Side-chain replacements in a nanobody against a bacterial ParB/Sulfiredoxin domain-containing protein

The site on this bacterial ParB/Sulfiredoxin domain-containing protein poses a problem of mixed chemistry. Its helices and loops place nonpolar side chains, which favor burial, beside charged ones, which need water or a polar partner. The binder, a 114-residue nanobody (VHH), must accommodate both. All structures and binding effects described here, however plausible, are computed predictions rather than measurements.

Target sequence: MLMSNPELPRLYTPGVVVRRSRLGVVNPETPISVYKDAAGNHALADGNHRSYKAWVLGIAGPERVVIGTIQKDVSQDPDFRPISDLRVIED

Starting nanobody sequence: QVQLQESGGGLVQAGGSLRLSCAASGSVSSILAMGWYRQAPGKQREFVAISFDDYIIYAGSVKGRFTISRDNAKNTVYLQMNSLEPEDTAVYYCNVNTLRGRYWGQGTQVTVSA

Predicted structure:
């Protein structure tokens, strides 16, 4: 079956970037930290490079550690952008 | 704007080997990952192997038999396929992820006869 990403968490902080040099060295299976809204949706608190690399690779993404809750609706608020929106800067 | 050219497919007897190549050309300014998928007749396309720099993943069905490698100077990815089985018969597709998008090749046929 064609490997498609399971839904990765949305970005908590809009406009974040990842560095190309870091993508080469991060382990995309290392657990990431998320915030959870009332409906159970996740927003990414830490793990931008790992999540982006998982998305590029088409793997399920790392285990998620819930570190807090948020009141905003992650699925409806446009500030919670998908991982695919991350910009990669050359360094 | 990226063109992919697969080669190396063909007909081989079970137990044999083939080496696939996929050269990327055009706007290849920042390749992140290169990999291989395959599609057998009547089945959906399935993952085979992918390389993101030195980070490599294989599908379980090919681990230990297939080896992915890259030549970054030529923007080329290879798939060494050993101990081929009839179940490996498929069209093999190159997949390349760049900063600008994902690209697929046209495919190369691999046929493994009993």
């Amino acid at each position: 079956m064609l490997m498609s990403n399971p839904e990765l968490p949305r970005l908590y902080t809009p406009g974040v970037v990842v560095r190309r040099s870091r993508l080469g060295v991060v382990n995309p299976e290392t657990p990431i930290s998320v915030y959870k809204d009332a409906a159970g949706n996740h927003a990414l608190a830490d793990g931008n490079h790992r999540s982006y690399k998982a998305w590029v690779l088409g793997i399920a993404g790392p285990e998620r550690v819930v570190i807090g809750t948020i009141q905003k609706d992650v699925s409806q608020d446009p500030d919670f952008r998908p991982i695919s929106d991350l910009r990669v800067i050359e360094d | 704007q990226v063109q992919l050219q697969e080669s190396g497919g063909g007909l081989v007897q079970a137990g044999g080997s083939l080496r696939l190549s996929c050269a990327a050309s055009g706007s290849v300014s920042s390749i992140l990952a290169m990999g291989w998928y395959r599609q057998a007749p009547g089945k959906q396309r399935e993952f085979v192997a992918i390389s993101f720099d030195d980070y490599i993943i294989y599908a379980g069905s090919v681990k230990g038999r297939f080896t992915i490698s890259r030549d970054n100077a030529k923007n080329t990815v290879y798939l060494q396929m050993n101990s081929l089985e009839p179940e490996d018969t498929a069209v093999y597709y190159c997949n390349v992820n760049t900063l600008r998008g994902r690209y697929w090749g046209q495919g190369t046929q691999v046929t493994v006869s009993a």

Numbering is sequential along each chain and follows no antibody scheme. Replacements are always in the binder and are made on the best design so far, initially the starting nanobody.

Design 1. Asp53 to Ser alters a CDR2 residue that forms a salt bridge with target Arg20 and rests against target Gly24. Against the starting design, this replacement likely loses on predicted binding by a wide margin. No reliable pose emerges. Serine is short and neutral, so the lost charge pairing is a plausible cause.

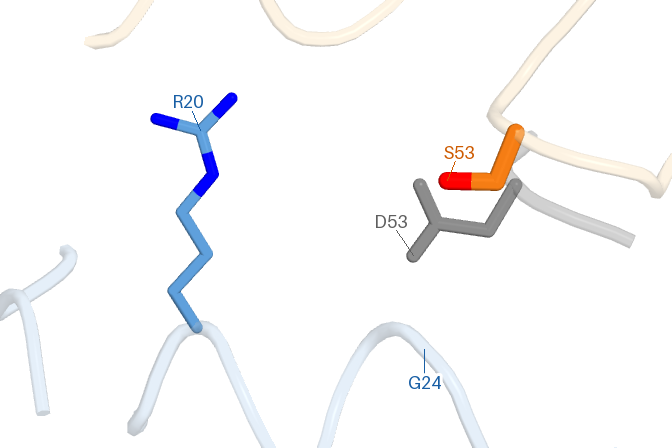
Asp53 to Ser near target Arg20 and Gly24, with the old side chain in gray, the new one in orange and target residues in blue. The close-ups each come from a single predicted structure, whose polar contacts are dashed; the text follows the consensus of the predictions, so the two can differ.

Design 2. Ile50 to Thr and Phe52 to Pro are made together in CDR2. Ile50 touches target Leu57, while Phe52 lies against target Leu23, Lys53, Val56 and Leu57. It seems from the prediction that this variant binds much less strongly than the starting design. Its placement is uncertain. Threonine adds polarity at a nonpolar contact and proline constrains the backbone, so either could be responsible.

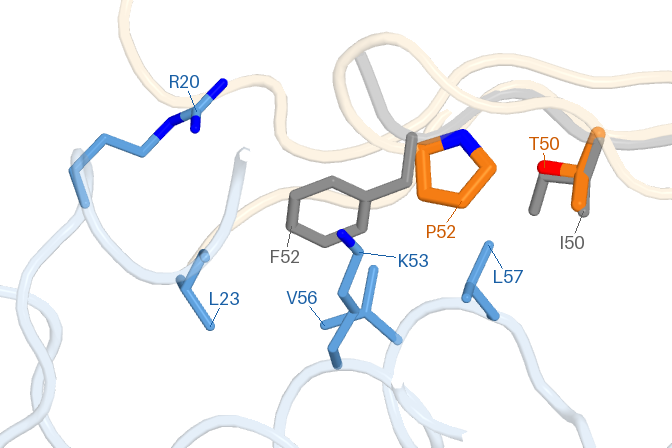
Ile50 to Thr and Phe52 to Pro, laid onto the earlier pose, with target Leu23, Lys53, Val56 and Leu57.

Design 3. Tyr55 to His is paired with Ile57 to Phe, both in CDR2. Tyr55 contacts target Pro28, Lys53 and Leu57 and hydrogen-bonds to target Glu29; Ile57 meets target Ile59. In the model, the variant performs far worse than the starting design. It finds no dependable pose. Histidine may fall short of Glu29, or phenylalanine may crowd its neighbors, but the two effects cannot be separated.

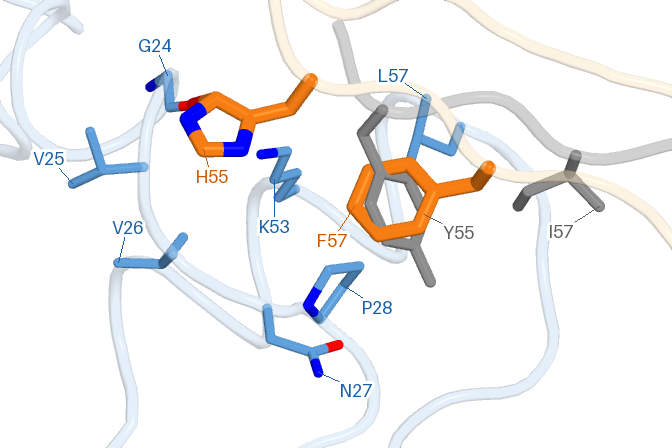
Tyr55 to His and Ile57 to Phe, with target Pro28, Lys53 and Leu57.

Design 4. Tyr55 to Lys replaces the same tyrosine alone, exchanging the ring that touches target Pro28, Lys53 and Leu57 and the hydroxyl that reaches target Glu29. The replacement is predicted to lose heavily to the starting design. No convincing complex forms. Lysine could in principle pair with Glu29, but it lacks a flat packing surface and would bring positive charge near target Lys53.

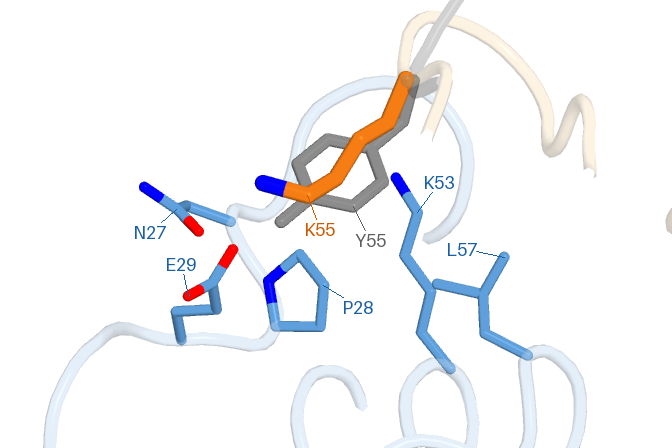
Tyr55 to Lys, laid onto the earlier pose, with target Pro28, Glu29, Lys53 and Leu57.

Design 5. Phe52 to Tyr adds a hydroxyl to the ring seated among target Leu23, Lys53, Val56 and Leu57. The variant appears, by computation, to bind far less strongly than the starting design. The pose is unresolved. This largely nonpolar pocket probably offers the hydroxyl too little room or no hydrogen-bonding partner.

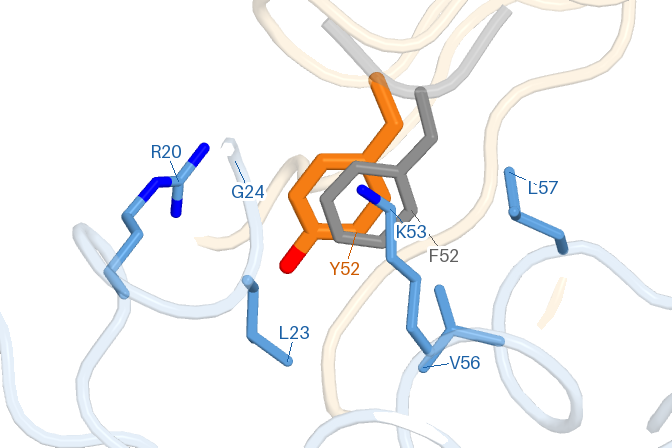
Phe52 to Tyr, with target Leu23, Lys53, Val56 and Leu57.

Design 6. Leu32 to Ser in CDR1 accompanies Leu99 to Thr in CDR3. Leu32 touches target Arg20, Tyr52 and Val56, and Leu99 touches target Val88. The modelled variant performs much worse than the starting design. It cannot be placed with confidence. Both replacements trade nonpolar surface for a small hydroxyl-bearing group, which may weaken packing at either position.

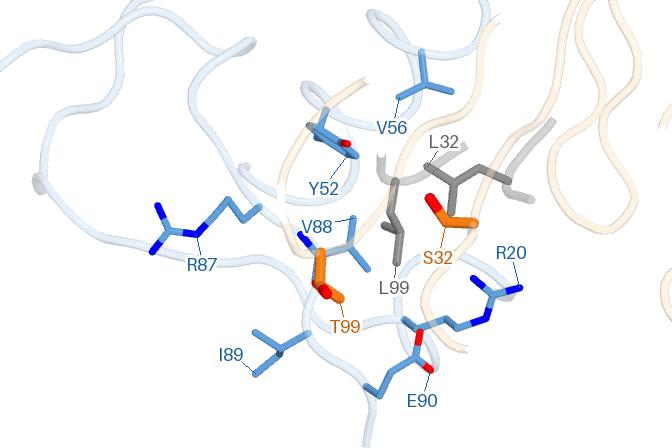
Leu32 to Ser and Leu99 to Thr, with target Arg20, Tyr52, Val56 and Val88.

Design 7. Tyr55 to Phe keeps the ring that contacts target Pro28, Lys53 and Leu57 and removes only the hydroxyl bonded to target Glu29. Against the starting design, it likely loses on computed binding, and by a large amount. No trustworthy pose results. Together with design 4, this suggests that the position needs a polar tip held in place by an aromatic ring.

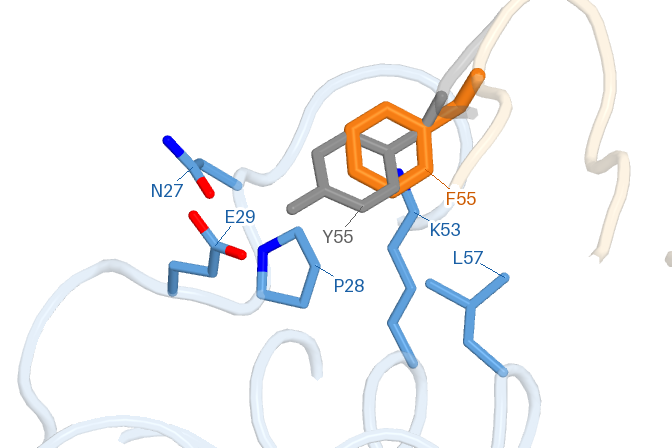
Tyr55 to Phe, with target Pro28, Glu29, Lys53 and Leu57.

Design 8. Ile57 to Val shortens by one carbon the side chain that meets target Ile59. It seems that this variant binds more strongly than the starting design in the prediction, and it becomes the best design so far. Valine retains the Ile59 contact. Binder framework Tyr37 gains contact with target Met1, while binder Asn97 loses its hydrogen bond to the target Val56 backbone. These shifts do not clearly explain the gain.

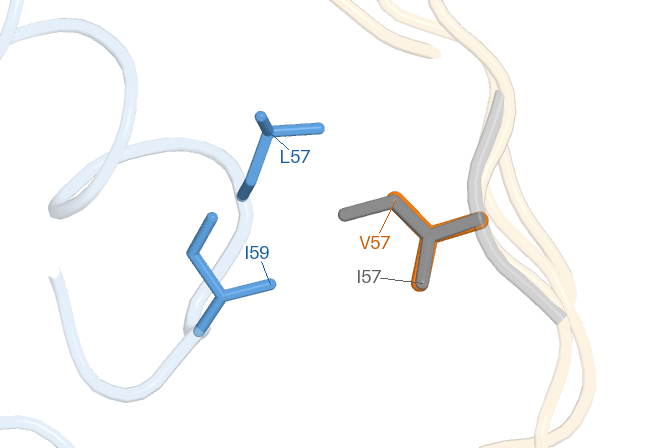
Ile57 to Val, with target Leu57 and Ile59.

Design 9. Asp53 to Gly and Leu99 to Ala remove the side chains that pair with target Arg20 and touch target Val88, respectively. The variant is predicted to perform worse than the best design so far and is set aside. Gly53 only grazes target Gly24, and Ala99 grazes target Tyr52 and Val88. The backbones of binder Ser29 and Ile31 now hydrogen-bond to Arg20, and that of binder Asp54 to the Gly24 backbone, but binder Tyr55 and Val57 lose contact with target Lys53 and Ile59, respectively. The new bonds may partly offset the missing salt bridge, although neither replacement is isolated here.

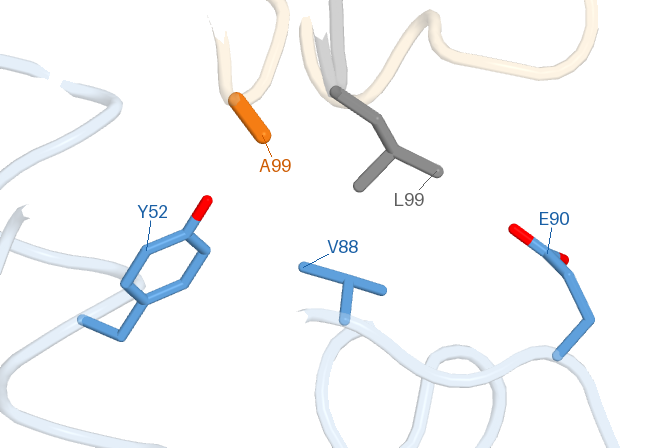
Leu99 to Ala, with target Tyr52, Val88 and Glu90.

Design 10. Phe52 to Leu is combined with Leu99 to Ala. Phe52 contacts target Leu23, Lys53, Val56 and Leu57, and Leu99 contacts target Val88. Against the best design so far, the pair likely wins on predicted binding, and both are carried forward. Leu52 keeps all those partners except Val56, while Ala99 lightly brushes target Tyr52, Trp55, Ser84 and Val88. Binder Asn97 regains its bond to the Val56 backbone, and binder Tyr37 leaves target Met1. Leucine may fit the pocket more easily, but the credit cannot be assigned to one replacement.

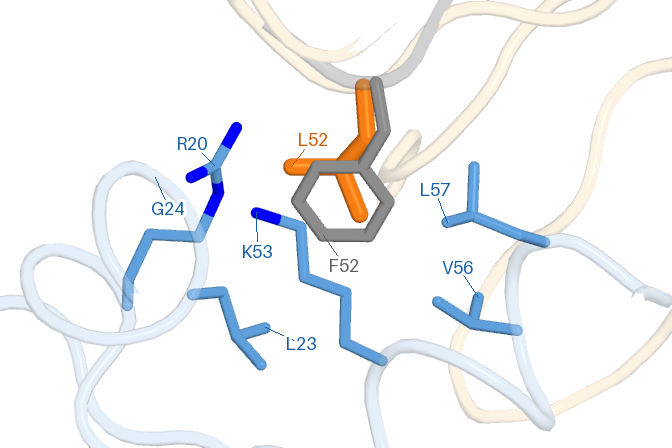
Phe52 to Leu, with target Leu23, Lys53, Val56 and Leu57.

Design 11. Ile50 to Trp and Tyr55 to Gln alter two residues that touch target Leu57, the tyrosine also reaching target Pro28, Glu29 and Lys53. The calculation suggests that this variant binds far less strongly than the best design so far. No credible pose is obtained. Tryptophan may be too bulky, and glutamine lacks the ring, though their contributions remain entangled.

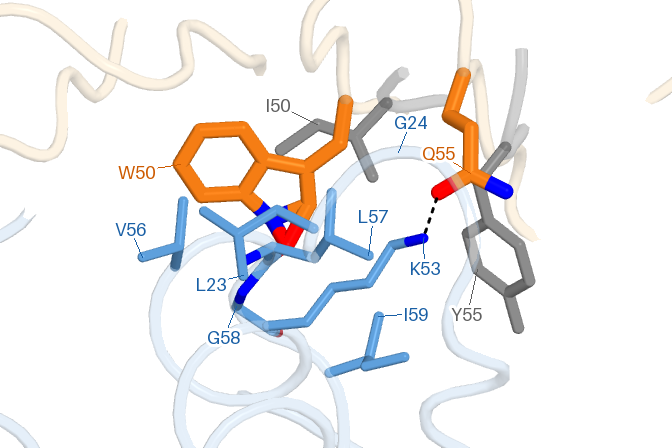
Ile50 to Trp and Tyr55 to Gln, with target Lys53, Val56, Leu57 and Ile59.

Design 12. Val57 to Lys puts a long, charged side chain where valine touches target Ile59. In the model, this variant performs better than the best design so far and takes its place. Lys57 still lies against Ile59 and adds a salt bridge to target Glu29. Binder Tyr55 also reaches Ile59, while binder Leu32 loses target Tyr52. Lysine probably suits the position because its hydrocarbon stem packs while its amine meets the acid.

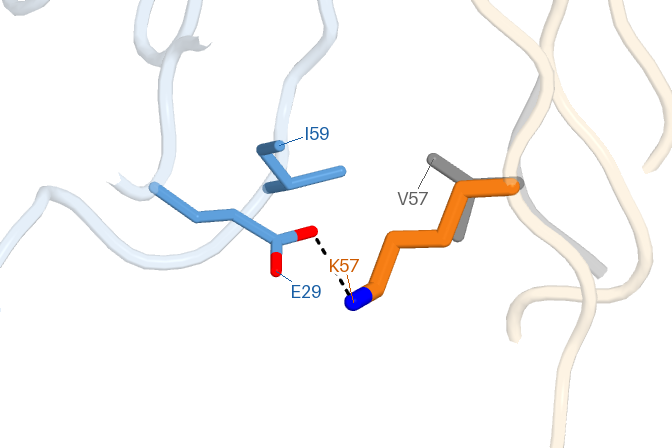
Val57 to Lys, with target Glu29 and Ile59.

Design 13. Ala33 to Ser adds a hydroxyl to a CDR1 methyl group resting on target Leu57. Against the best design so far, the replacement is expected to lose substantially on binding. Ser33 makes only faint contact with target Val56 and Leu57, and binder Tyr55 slips off target Ile59. Placing a polar group against these nonpolar residues may cost hydration without supplying a partner.

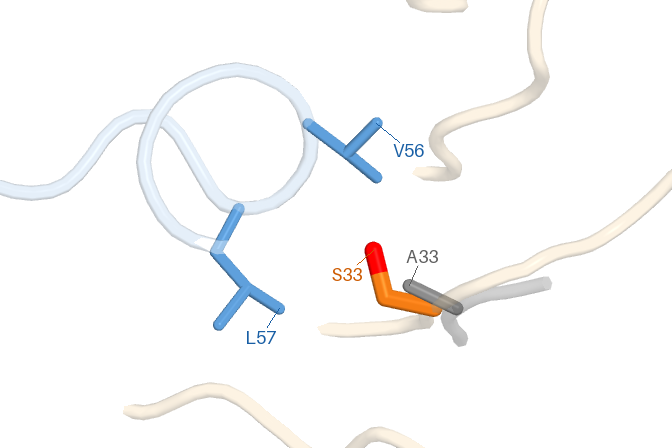
Ala33 to Ser, with target Val56 and Leu57.

Design 14. Arg102 to Met changes a CDR3 residue that hydrogen-bonds to the backbone of target Trp55. It seems that the modelled variant binds much less strongly than the best design so far. Met102 instead settles against target Leu2. Methionine cannot donate a side-chain hydrogen bond, and the new packing apparently fails to compensate.

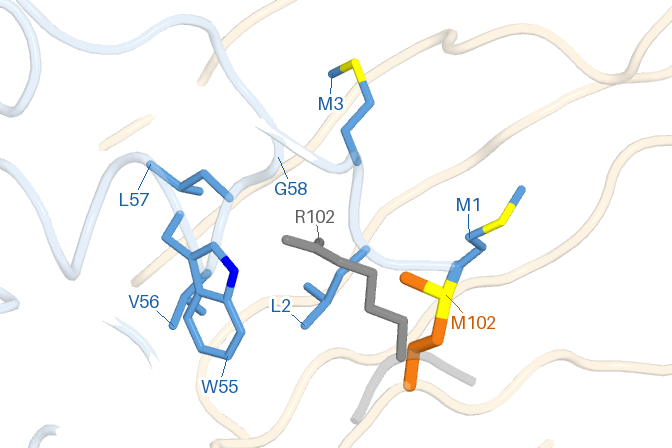
Arg102 to Met, with target Leu2 and Trp55.

Design 15. Lys57 to Ile restores the original residue where lysine pairs with target Glu29 and touches target Ile59. The variant's predicted performance is worse than that of the best design so far, so lysine stays. Isoleucine keeps only the Ile59 contact. Binder Leu52 loses target Leu57 and binder Tyr55 loses Ile59, although binder Arg102 gains a bond to the target Val56 backbone. The result supports a role for the salt bridge.

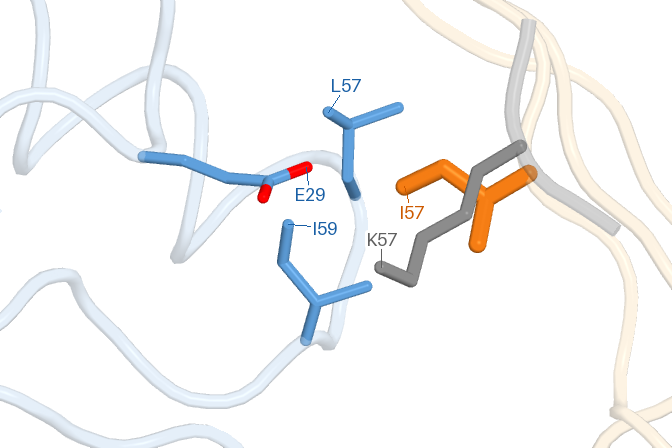
Lys57 to Ile, with target Glu29, Leu57 and Ile59.

Design 16. Ser51 to Asn is paired with Leu52 to Phe in CDR2. Ser51 scarcely meets target Leu57, whereas Leu52 sits against target Leu23, Lys53 and Leu57. Against the best design so far, the pair likely loses on predicted binding and is not kept. Asn51 has no stable target contact, and Phe52 adds target Arg20 and Val56 to the leucine's partners. Broader contact thus need not mean a better fit. The result agrees with a preference for leucine, but asparagine could equally be responsible.

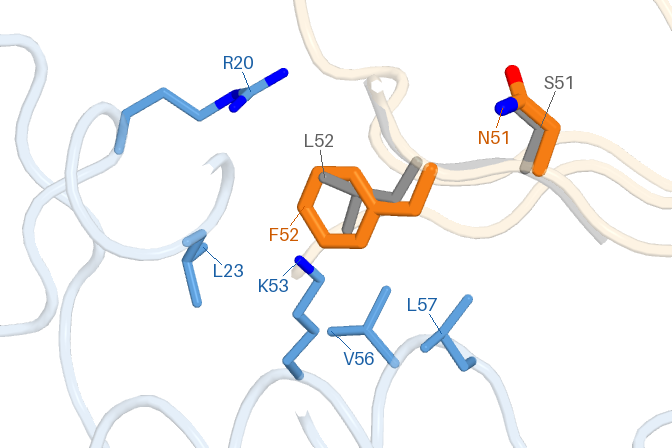
Ser51 to Asn and Leu52 to Phe, with target Arg20, Leu23, Lys53, Val56 and Leu57.

The best design overall is design 12, which differs from the start by Phe52 to Leu, Ile57 to Lys and Leu99 to Ala. It is predicted to bind far better than the starting nanobody, with a confidently modelled interface.

Final nanobody sequence: QVQLQESGGGLVQAGGSLRLSCAASGSVSSILAMGWYRQAPGKQREFVAISLDDYIKYAGSVKGRFTISRDNAKNTVYLQMNSLEPEDTAVYYCNVNTARGRYWGQGTQVTVSA

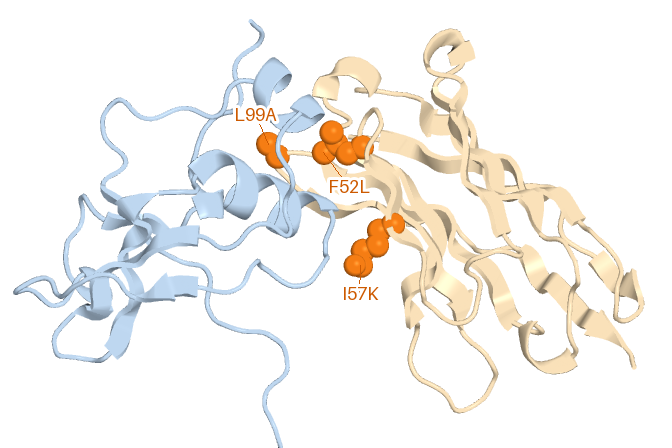
The final complex, with the target in pale blue, the binder in pale orange and side chains that differ from the start as orange spheres.

For this target, the predictions favor nonpolar cover over Leu23, Val56 and Leu57, supplied by binder Leu32, Ala33, Ile50 and Leu52. Around that core they favor specific polar partners: binder Asp53 for target Arg20, and binder Tyr55 and Lys57 for target Glu29, with both also packing against target Ile59. Binder Asn97 and Arg102 supply hydrogen bonds to the target backbone at Val56 and Trp55, while binder position 99 tolerates a small alanine.

The predictions disfavor adding a hydroxyl at binder position 33 or 52, giving up either the ring or the hydroxyl of Tyr55, and removing the charged groups of Asp53, Lys57 or Arg102. Polar replacements at binder positions 32 and 50, and extra bulk at 50, also look unfavorable, though they appear only in combination with other changes.